# Fitting a Minibinder to the Cleft of Peptide Deformylase

A cleft that mixes nonpolar surface with exposed backbone and acidic side chains poses a problem of balance. A binder must cover the greasy parts while repaying every polar group it takes away from water. The target here, peptide deformylase from Pseudomonadota, presented such a site. This enzyme removes the formyl group from the N-terminal methionine of newly made bacterial proteins.

Target sequence: MNAEIQRIVDDMFETMYAEEGIGLAATQVDIHQRIIVIDVSENRDERLVLINPELLEKSGETGIEEGCLSIPEQRALVPRAEKVKIRALDRDGNPFELEADGLLAICIQHEMDHLVGKLFIDYLSPLKQQRIRQKVEKLDRLNARA

Starting minibinder, 64 residues: PSEREYRILRERLRRFLRRVARFFGLRGGPSPRFIRRYAREFLRRQEEEYSEEAINYVKSLFGV

Structure prediction before any mutation:
Amino acid sequence: MNAEIQRIVDDMFETMYAEEGIGLAATQVDIHQRIIVIDVSENRDERLVLINPELLEKSGETGIEEGCLSIPEQRALVPRAEKVKIRALDRDGNPFELEADGLLAICIQHEMDHLVGKLFIDYLSPLKQQRIRQKVEKLDRLNARA
Amino acid sequence: PSEREYRILRERLRRFLRRVARFFGLRGGPSPRFIRRYAREFLRRQEEEYSEEAINYVKSLFGV
């Protein structure tokens, strides 16, 4: 595994922990590599690294409440699988498969969306997307005049 | 179960829910659906450390 990639992974965990997060995708910090770091544990001691993750299987469907801190008071039910099986490389470049459920499964799917630039609004109807876009544009105009 | 046991477990659950809500970009506090999903998952993991009475009390506080 490239030492630069391992340094990126270590920096991503540091960033995630400093912001009290449980997951981070490289694209969220302007790094254009397919890297996800996750730690859903309370004690911040169960590090999970997913490099080049691939979804192999999914099962169970539910709606997960998601929003964006920069779009206040907007929330949507995003369809997510309750269980997933993925394949990825670990920090050392070794391939592995993981079956996940619960919060971990949801976190993996959320972060995989970030790797392809997909946002919670992309799961909404075109009409709802337009309404959200209009609300954001109105807020931007108000903030620009302040 | 002691008042300290309830208080500690309650505060740990609140911190966990805050982290998860923040991860999903949720302002304005958790919804009942959010609470039921993630509080159940958290409390299930506490069954070896906390008494059944403490867990049930905290469940009732959060509407689980």
């Amino acid at each position: 595994m490239n030492a630069e990639i391992q340094r990126i992974v270590d920096d991503m965990f540091e960033t995630m922990y400093a912001e009290e997060g449980i997951g981070l995708a490289a694209t969220q910090v302007d790094i254009h590599q397919r890297i996800i770091v996750i730690d859903v544990s309370e004690n911040r001691d169960e590090r999970l690294v997913l490099i080049n993750p691939e979804l192999l299987e999914k099962s169970g469907e539910t709606g997960i409440e998601e929003g964006c801190l920069s779009i206040p008071e907007q929330r949507a039910l995003v369809p997510r699988a309750e269980k997933v099986k993925i394949r990825a490389l670990d920090r050392d470049g070794n391939p592995f498969e993981l079956e996940a459920d619960g919060l971990l499964a949801i976190c993996i799917q959320h972060e995989m969306d970030h790797l392809v630039g997909k946002l919670f609004i992309d799961y909404l109807s075109p009409l709802k997307q337009q309404r959200i876009r209009q609300k954001v544009e109105k807020l931007d105009r108000l903030n620009a005049r302040a | 179960p002691s008042e300290r046991e309830y208080r500690i477990l309650r505060e740990r659950l609140r911190r966990f829910l805050r982290r998860v809500a923040r991860f999903f970009g949720l302002r304005g506090g958790p919804s009942p659906r959010f609470i039921r999903r993630y509080a159940r998952e958290f409390l299930r993991r506490q069954e070896e450390e906390y008494s059944e009475e403490a867990i049930n009390y905290v469940k009732s506080l959060f509407g689980v």

All structures and changes in binding described here came from computation, not from measurement.

The starting binder met the target with two helices and the loop between them. Its first helix placed Phe23 and Phe24 in the cleft, beside the target helix that carries Leu103, His110 and Glu111. Its loop ran along target residues Glu65 to Leu69, and its second helix lay over target Thr62, Ile64 and Leu103. Each mutant was made from the working design, meaning the best design up to that point, and was compared with it.

## 1. F23Q and L26K

The mutant carrying F23Q and L26K was predicted to bind far more weakly and was discarded. Binder Phe23 had nestled among target Ile22, Gly23, Cys107, His110 and Glu111, while Leu26, in the binder loop, had lain against target Glu65, Glu66 and Arg75. The mutant could not be placed reliably on the target, so its contacts were unknown. Losing nonpolar bulk was a plausible cause, but the damage could not be divided between the swaps.

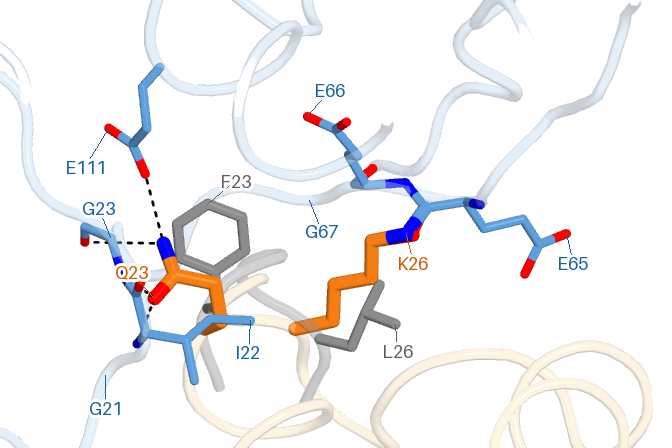
F23Q and L26K, with old side chains in gray, new ones in orange, and target residues including Ile22, Glu65, Glu66 and Glu111 in blue. Dashes in these pictures mark polar contacts in a single prediction; the text counts only contacts that most of the models share.

## 2. Y38H

The swap Y38H was predicted to be neutral, and the starting design was retained. Tyr38, on the binder's second helix, had rested on target Leu103, which the smaller histidine only grazed. Binder Arg19 also lost its hydrogen bond to the backbone of target Glu42. Neither contact appeared to be essential.

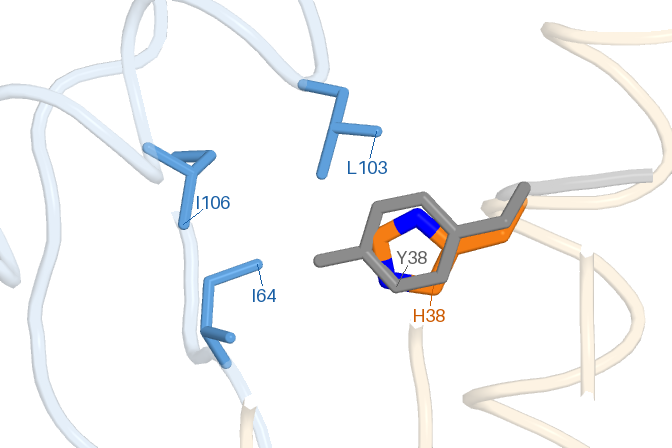
Y38H with target Ile64, Leu103 and Ile106.

## 3. R27Y and R33Y

Together, R27Y and R33Y were computed to be unfavorable, and neither was kept. In the binder loop, Arg27 had hydrogen-bonded to the backbone of target Leu69, leaned on Leu69 and Pro72, and bonded through its own backbone to target Arg75. Tyr27 lay against target Cys68 and Leu69 without those hydrogen bonds. On the second helix, Tyr33 preserved the arginine's bond to the backbone of target Gly63 but not the one to Thr62. The thinner polar network probably explained the loss, though either swap could have been responsible.

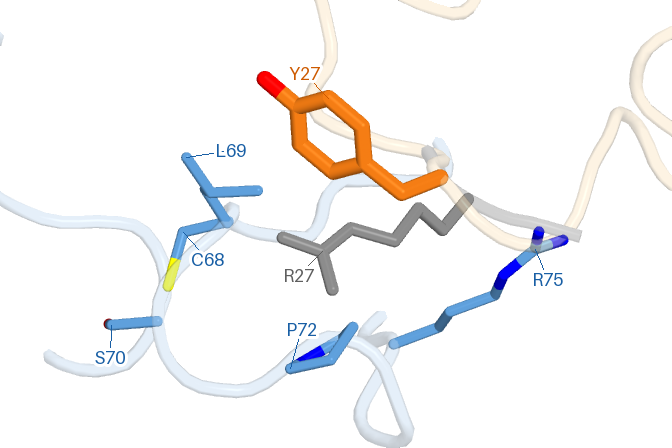
R27Y with target Cys68, Leu69, Pro72 and Arg75.

## 4. V20A and G25E

Predicted binding was greatly reduced by V20A with G25E, and the pair was dropped. Val20, on the binder's first helix, had covered part of target Leu103, and binder Gly25 had formed a backbone-to-backbone hydrogen bond with target Cys68. No trustworthy bound arrangement emerged for the mutant. Alanine offers less nonpolar surface than valine, and glycine at the end of a helix often adopts angles that other residues resist. Either effect might have unseated the binder.

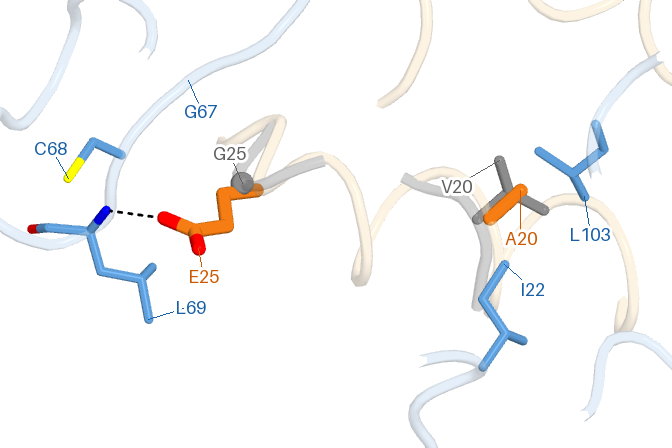
V20A and G25E with target Ile22, Gly67, Cys68, Leu69 and Leu103.

## 5. R45K and Q46V

The mutant carrying R45K and Q46V was predicted to bind more tightly and became the working design. Neither original residue, both on the binder's second helix, had made lasting contact with the target. Afterward, Lys45 just brushed target Val40, and Val46 still had no steady partner. Binder Arg37 ceased to pack against target Thr62. These contacts did not explain the gain, and neither swap could be credited alone.

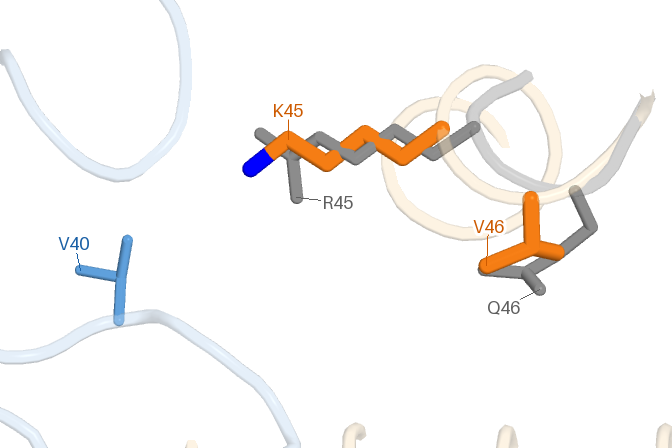
R45K and Q46V with target Val40.

## 6. R19Y and Y38M

Combining R19Y with Y38M was predicted to be strongly deleterious, so the working design stood. Arg19, on the binder's first helix, had touched target Ile22 and sat near the like charge of target Arg44. Tyr19 instead lay against target Glu20, Glu42 and Arg44. On the second helix, Met38 made only glancing contact with target Ile64 and Leu103, and Arg37 came away from that isoleucine.

New polar links did not compensate, although binder Arg15 hydrogen-bonded to target Asn43 and the Glu42 backbone, and binder Arg18 formed a salt bridge with target Glu20. Looser packing of the second helix may have contributed, but the contacts did not account well for so large a loss.

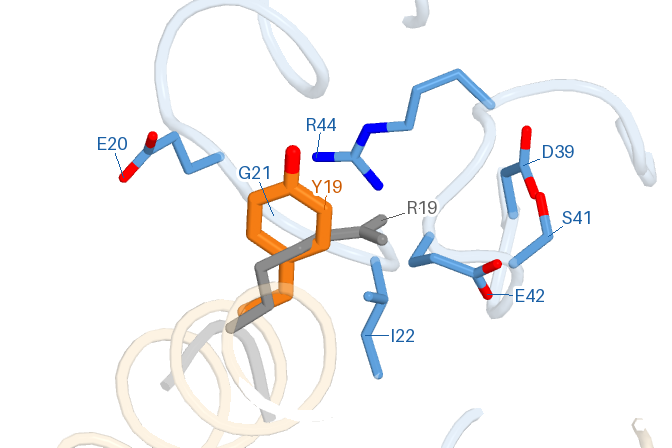
R19Y with target Glu20, Ile22, Glu42 and Arg44.

## 7. R12G and S31W

The swaps R12G and S31W were expected to reduce affinity and were set aside. Arg12, on the binder's first helix, had formed a salt bridge with target Glu42, which glycine scarcely reached. Ser31, in the binder loop, had hydrogen-bonded to target Glu65, whereas tryptophan merely skimmed target Arg75. Binder Arg19 gained a salt bridge to target Glu20, and binder Arg27 lost its packing against target Leu69. Each swap removed a partner from an acidic target side chain, a likely reason for their joint cost.

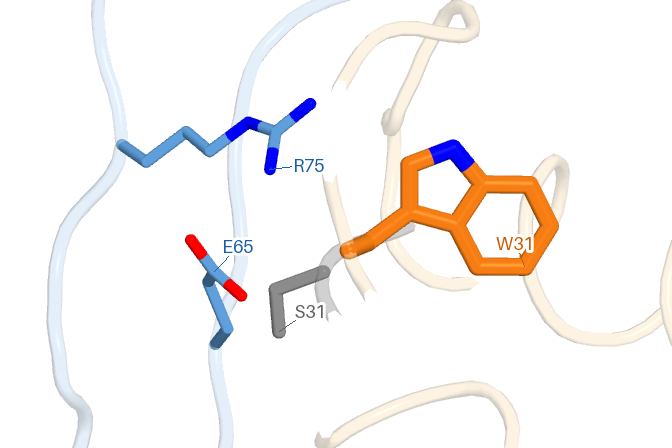
S31W with target Glu65 and Arg75.

## 8. F23N

With F23N alone, the binder was predicted to bind more weakly, and phenylalanine stayed. Asparagine hydrogen-bonded to the backbone of target Ile22 and Gly23 and still touched Ile22, but it gave up the ring's contacts with target Cys107, His110 and Glu111. Elsewhere, binder Arg19 paired with target Glu20, and binder Tyr38 replaced Arg37 against target Ile64. The new hydrogen bonds apparently could not repay the cost of leaving the pocket partly empty.

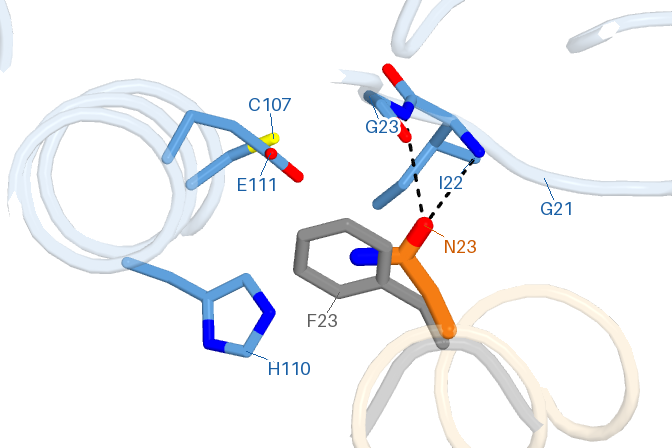
F23N with target Ile22, Gly23, Cys107, His110 and Glu111.

## 9. R19L

Predicted binding was essentially unchanged by R19L, which was not adopted. Leucine lay against target Glu20 instead of Ile22, and it removed a positive charge from the neighborhood of target Arg44. That repulsion may have been mild, or its relief may have been offset by the lost packing.

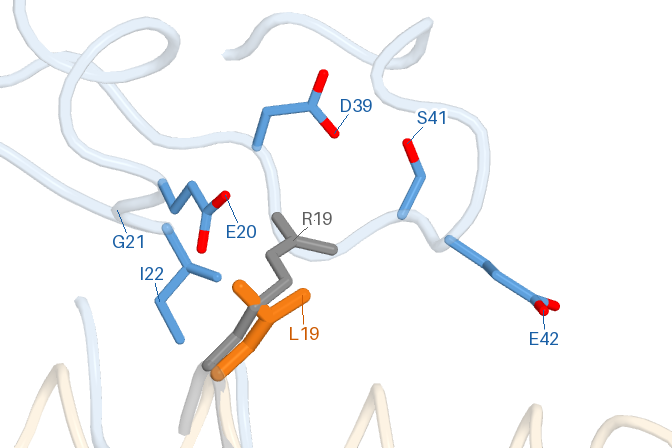
R19L with target Glu20, Gly21, Ile22 and Glu42.

## 10. F23K and L26R

The pair F23K and L26R was computed to be highly unfavorable and was rejected. The mutant had no dependable position on the target. Binder Phe23 had bordered target Glu111, and binder Leu26 had bordered target Glu65 and Glu66, so positive charges might have seemed complementary. However, burying lysine carries a steep cost in lost hydration, and the new arginine could have faced target Arg75. Both explanations remained conjectures.

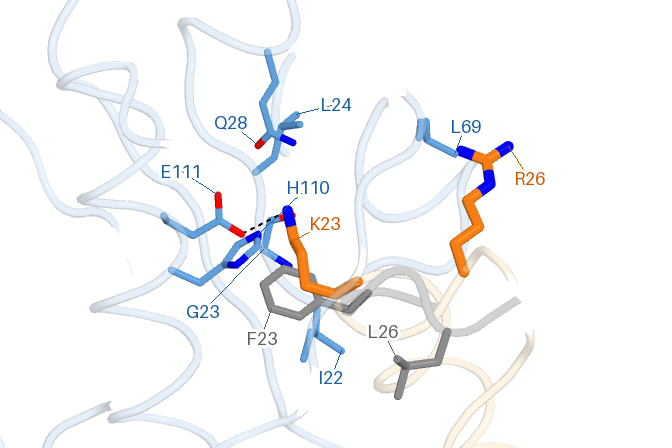
F23K and L26R with target Ile22, Gly23, Leu69, His110 and Glu111.

## 11. L26F

The single swap L26F was predicted to be deleterious, so leucine remained in the binder loop. Phenylalanine kept the contacts with target Glu65, Glu66 and Arg75 and also reached Gly67. The contacts thus gave no clear reason for the loss. Perhaps the rigid ring suited this polar surface less well than the smaller leucine did.

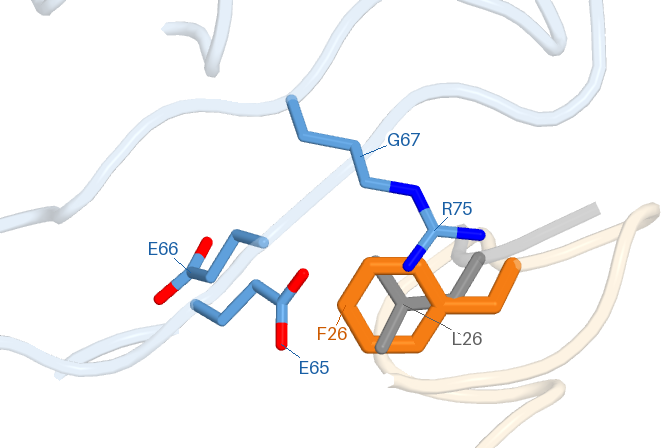
L26F with target Glu65, Glu66, Gly67 and Arg75.

## 12. F34I

F34I was expected to reduce affinity and was not carried forward. At this position on the binder's second helix, both phenylalanine and isoleucine made only faint contact with target Glu65. Binder Arg37, however, lost its packing against target Ile64. The effect may have been indirect, with the aromatic ring helping to hold the helix in place in a way that the β-branched isoleucine could not.

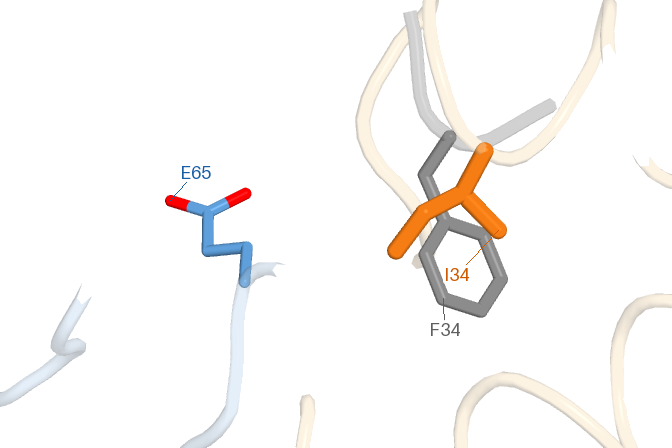
F34I with target Glu65.

## 13. F23Y

Predicted binding was improved by F23Y, which joined R45K and Q46V in the working design. Tyrosine preserved the ring's contacts with target Ile22, Gly23, Cys107, His110 and Glu111, and it added a hydrogen bond to Glu111. Binder Arg19 also gained hydrogen bonds to the backbone of target Gly21 and Asp39. Asparagine at this position had offered hydrogen bonding at the expense of packing. Tyrosine seemed to supply both, filling the pocket while giving its carboxylate a partner.

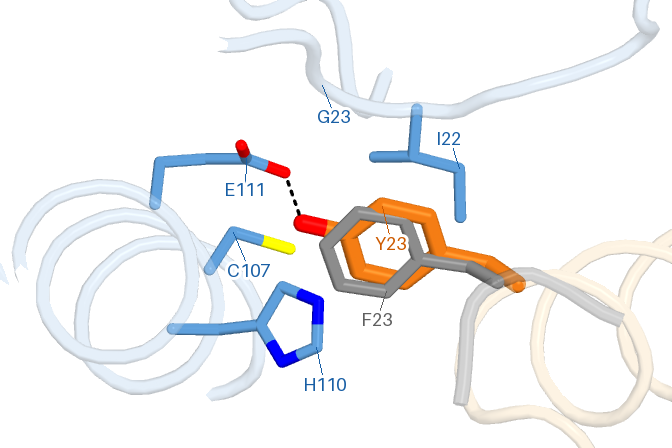
F23Y with target Ile22, Gly23, Cys107, His110 and Glu111.

## 14. F16W

The swap F16W was expected to enhance affinity and was taken into the working design. Phe16, on the binder's first helix, had packed only against target Leu103. Tryptophan retained that contact and extended to target Ile22, Val40, Ser41 and Glu42. Nearby, binder Arg19 gave up its contacts with target Gly21, Ile22 and Asp39 and hydrogen-bonded to the backbone of target Glu42. The broader indole probably helped by covering surface that the phenyl ring had left open.

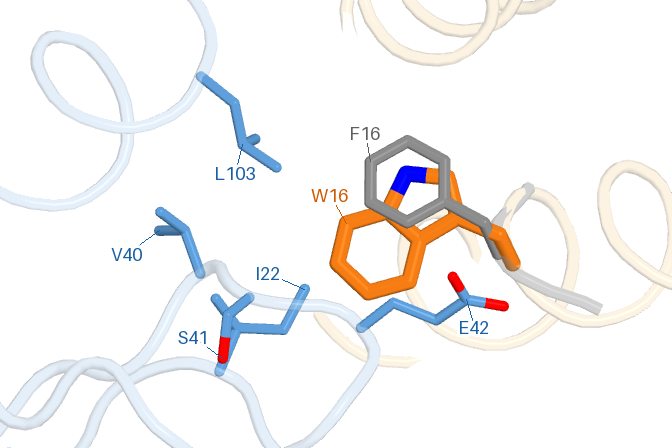
F16W with target Ile22, Val40, Ser41, Glu42 and Leu103.

## 15. Y38H

Repeated in the current working design, Y38H was again predicted to be neutral, and tyrosine was kept. Histidine once more made only slight contact with target Leu103, while binder Phe24 gained packing against target Ile64. The same result in two backgrounds suggested that close contact between binder position 38 and target Leu103 mattered little.

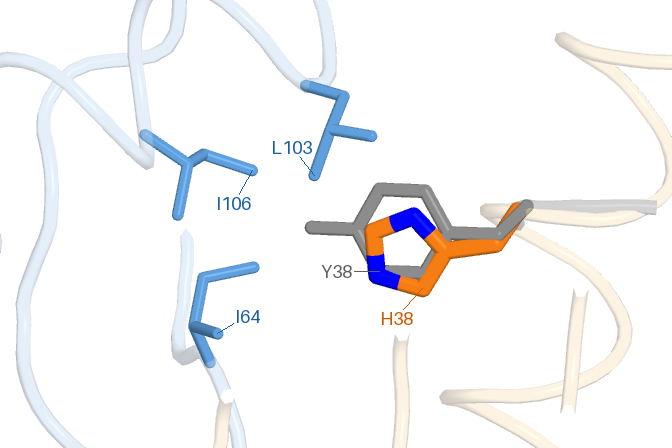
Y38H beside target Ile64, Leu103 and Ile106.

## 16. G28D

G28D left predicted binding about the same and was not retained. Gly28, in the binder loop, had been in marginal contact with target Arg75. Aspartate lay against target Glu73 and hydrogen-bonded to its backbone, while binder Phe24 and Phe34 settled against target Ile64 and Glu65, respectively. The cost of bringing acidic side chains together may have canceled any benefit.

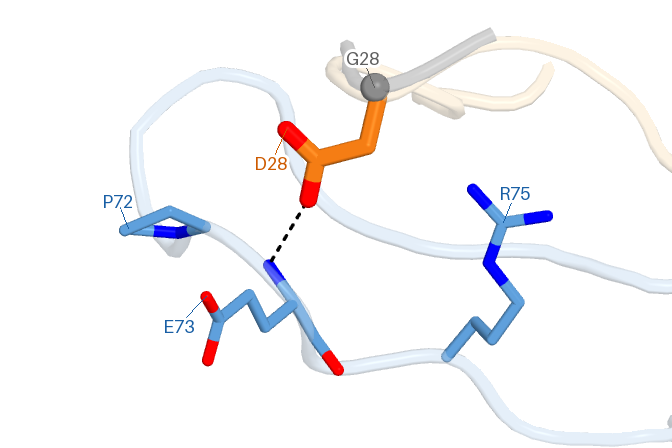
G28D with target Pro72, Glu73 and Arg75.

## 17. Y23S and F24H

The mutant with Y23S and F24H was predicted to bind more weakly and was discarded. Binder Ser23 touched only target Ile22, forfeiting the rest of the pocket and the hydrogen bond to target Glu111. Binder His24 kept the contact with target Glu66 and the backbone bond to Gly67, but lost target Leu103, Ile106 and His110. Binder Arg19 regained target Ile22, while binder Arg27 left target Pro72. Reduced filling of the cleft was the likely cause, although the share of each swap was unresolved.

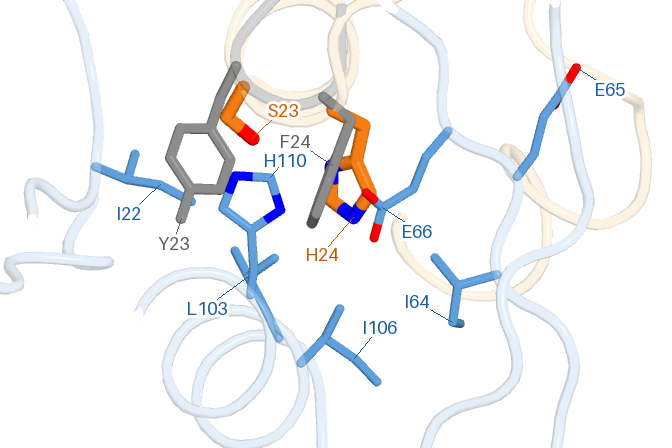
Y23S and F24H with target Ile22, Glu66, Leu103, Ile106 and His110.

## The resulting design

The best design overall was mutant 14, which carried F16W, F23Y, R45K and Q46V. It was predicted to bind far more tightly than the starting design, and its interface was modelled with confidence.

Final sequence: PSEREYRILRERLRRWLRRVARYFGLRGGPSPRFIRRYAREFLRKVEEEYSEEAINYVKSLFGV

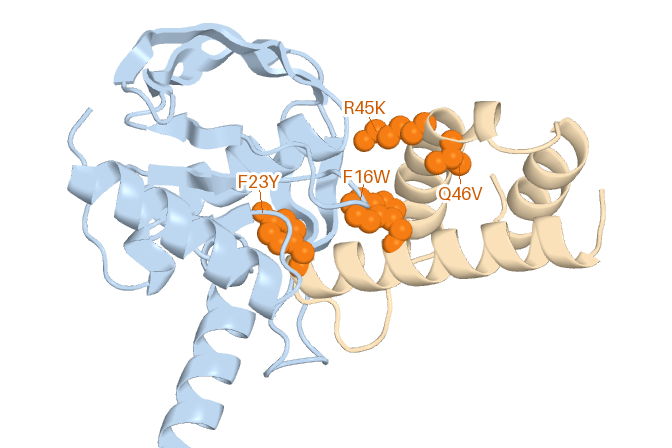
The final complex, with the target in pale blue, the binder in pale orange, and the side chains introduced by F16W, F23Y, R45K and Q46V as orange spheres.

## What this target wants from a binder

The predictions favored large aromatic side chains on the binder's first helix. Position 23 did best with tyrosine, which filled the pocket and hydrogen-bonded to target Glu111. Position 16 preferred tryptophan, which spanned from target Leu103 to the loop around Val40. Binder Val20 and Phe24 completed this nonpolar face, though neither was changed alone.

In the binder loop, the favored design kept Gly25 against the target backbone and leucine at position 26. Around this core, binder Arg12, Arg27, Ser31 and Arg33 supplied a salt bridge and hydrogen bonds, whose value was inferred only from paired swaps. On the second helix, the predictions preferred phenylalanine to isoleucine at position 34 and favored Lys45 with Val46, for reasons the contacts left unclear. Leucine at binder position 19, aspartate at 28 and histidine at 38 were each tolerated without predicted gain.

The predictions argued against a small polar residue at binder position 23 and against phenylalanine at 26. The largest predicted losses came from making positions 23 and 26 polar or charged together, from V20A with G25E, and from R19Y with Y38M. Within the cleft, an added polar group was favored when the aromatic packing around it stayed intact.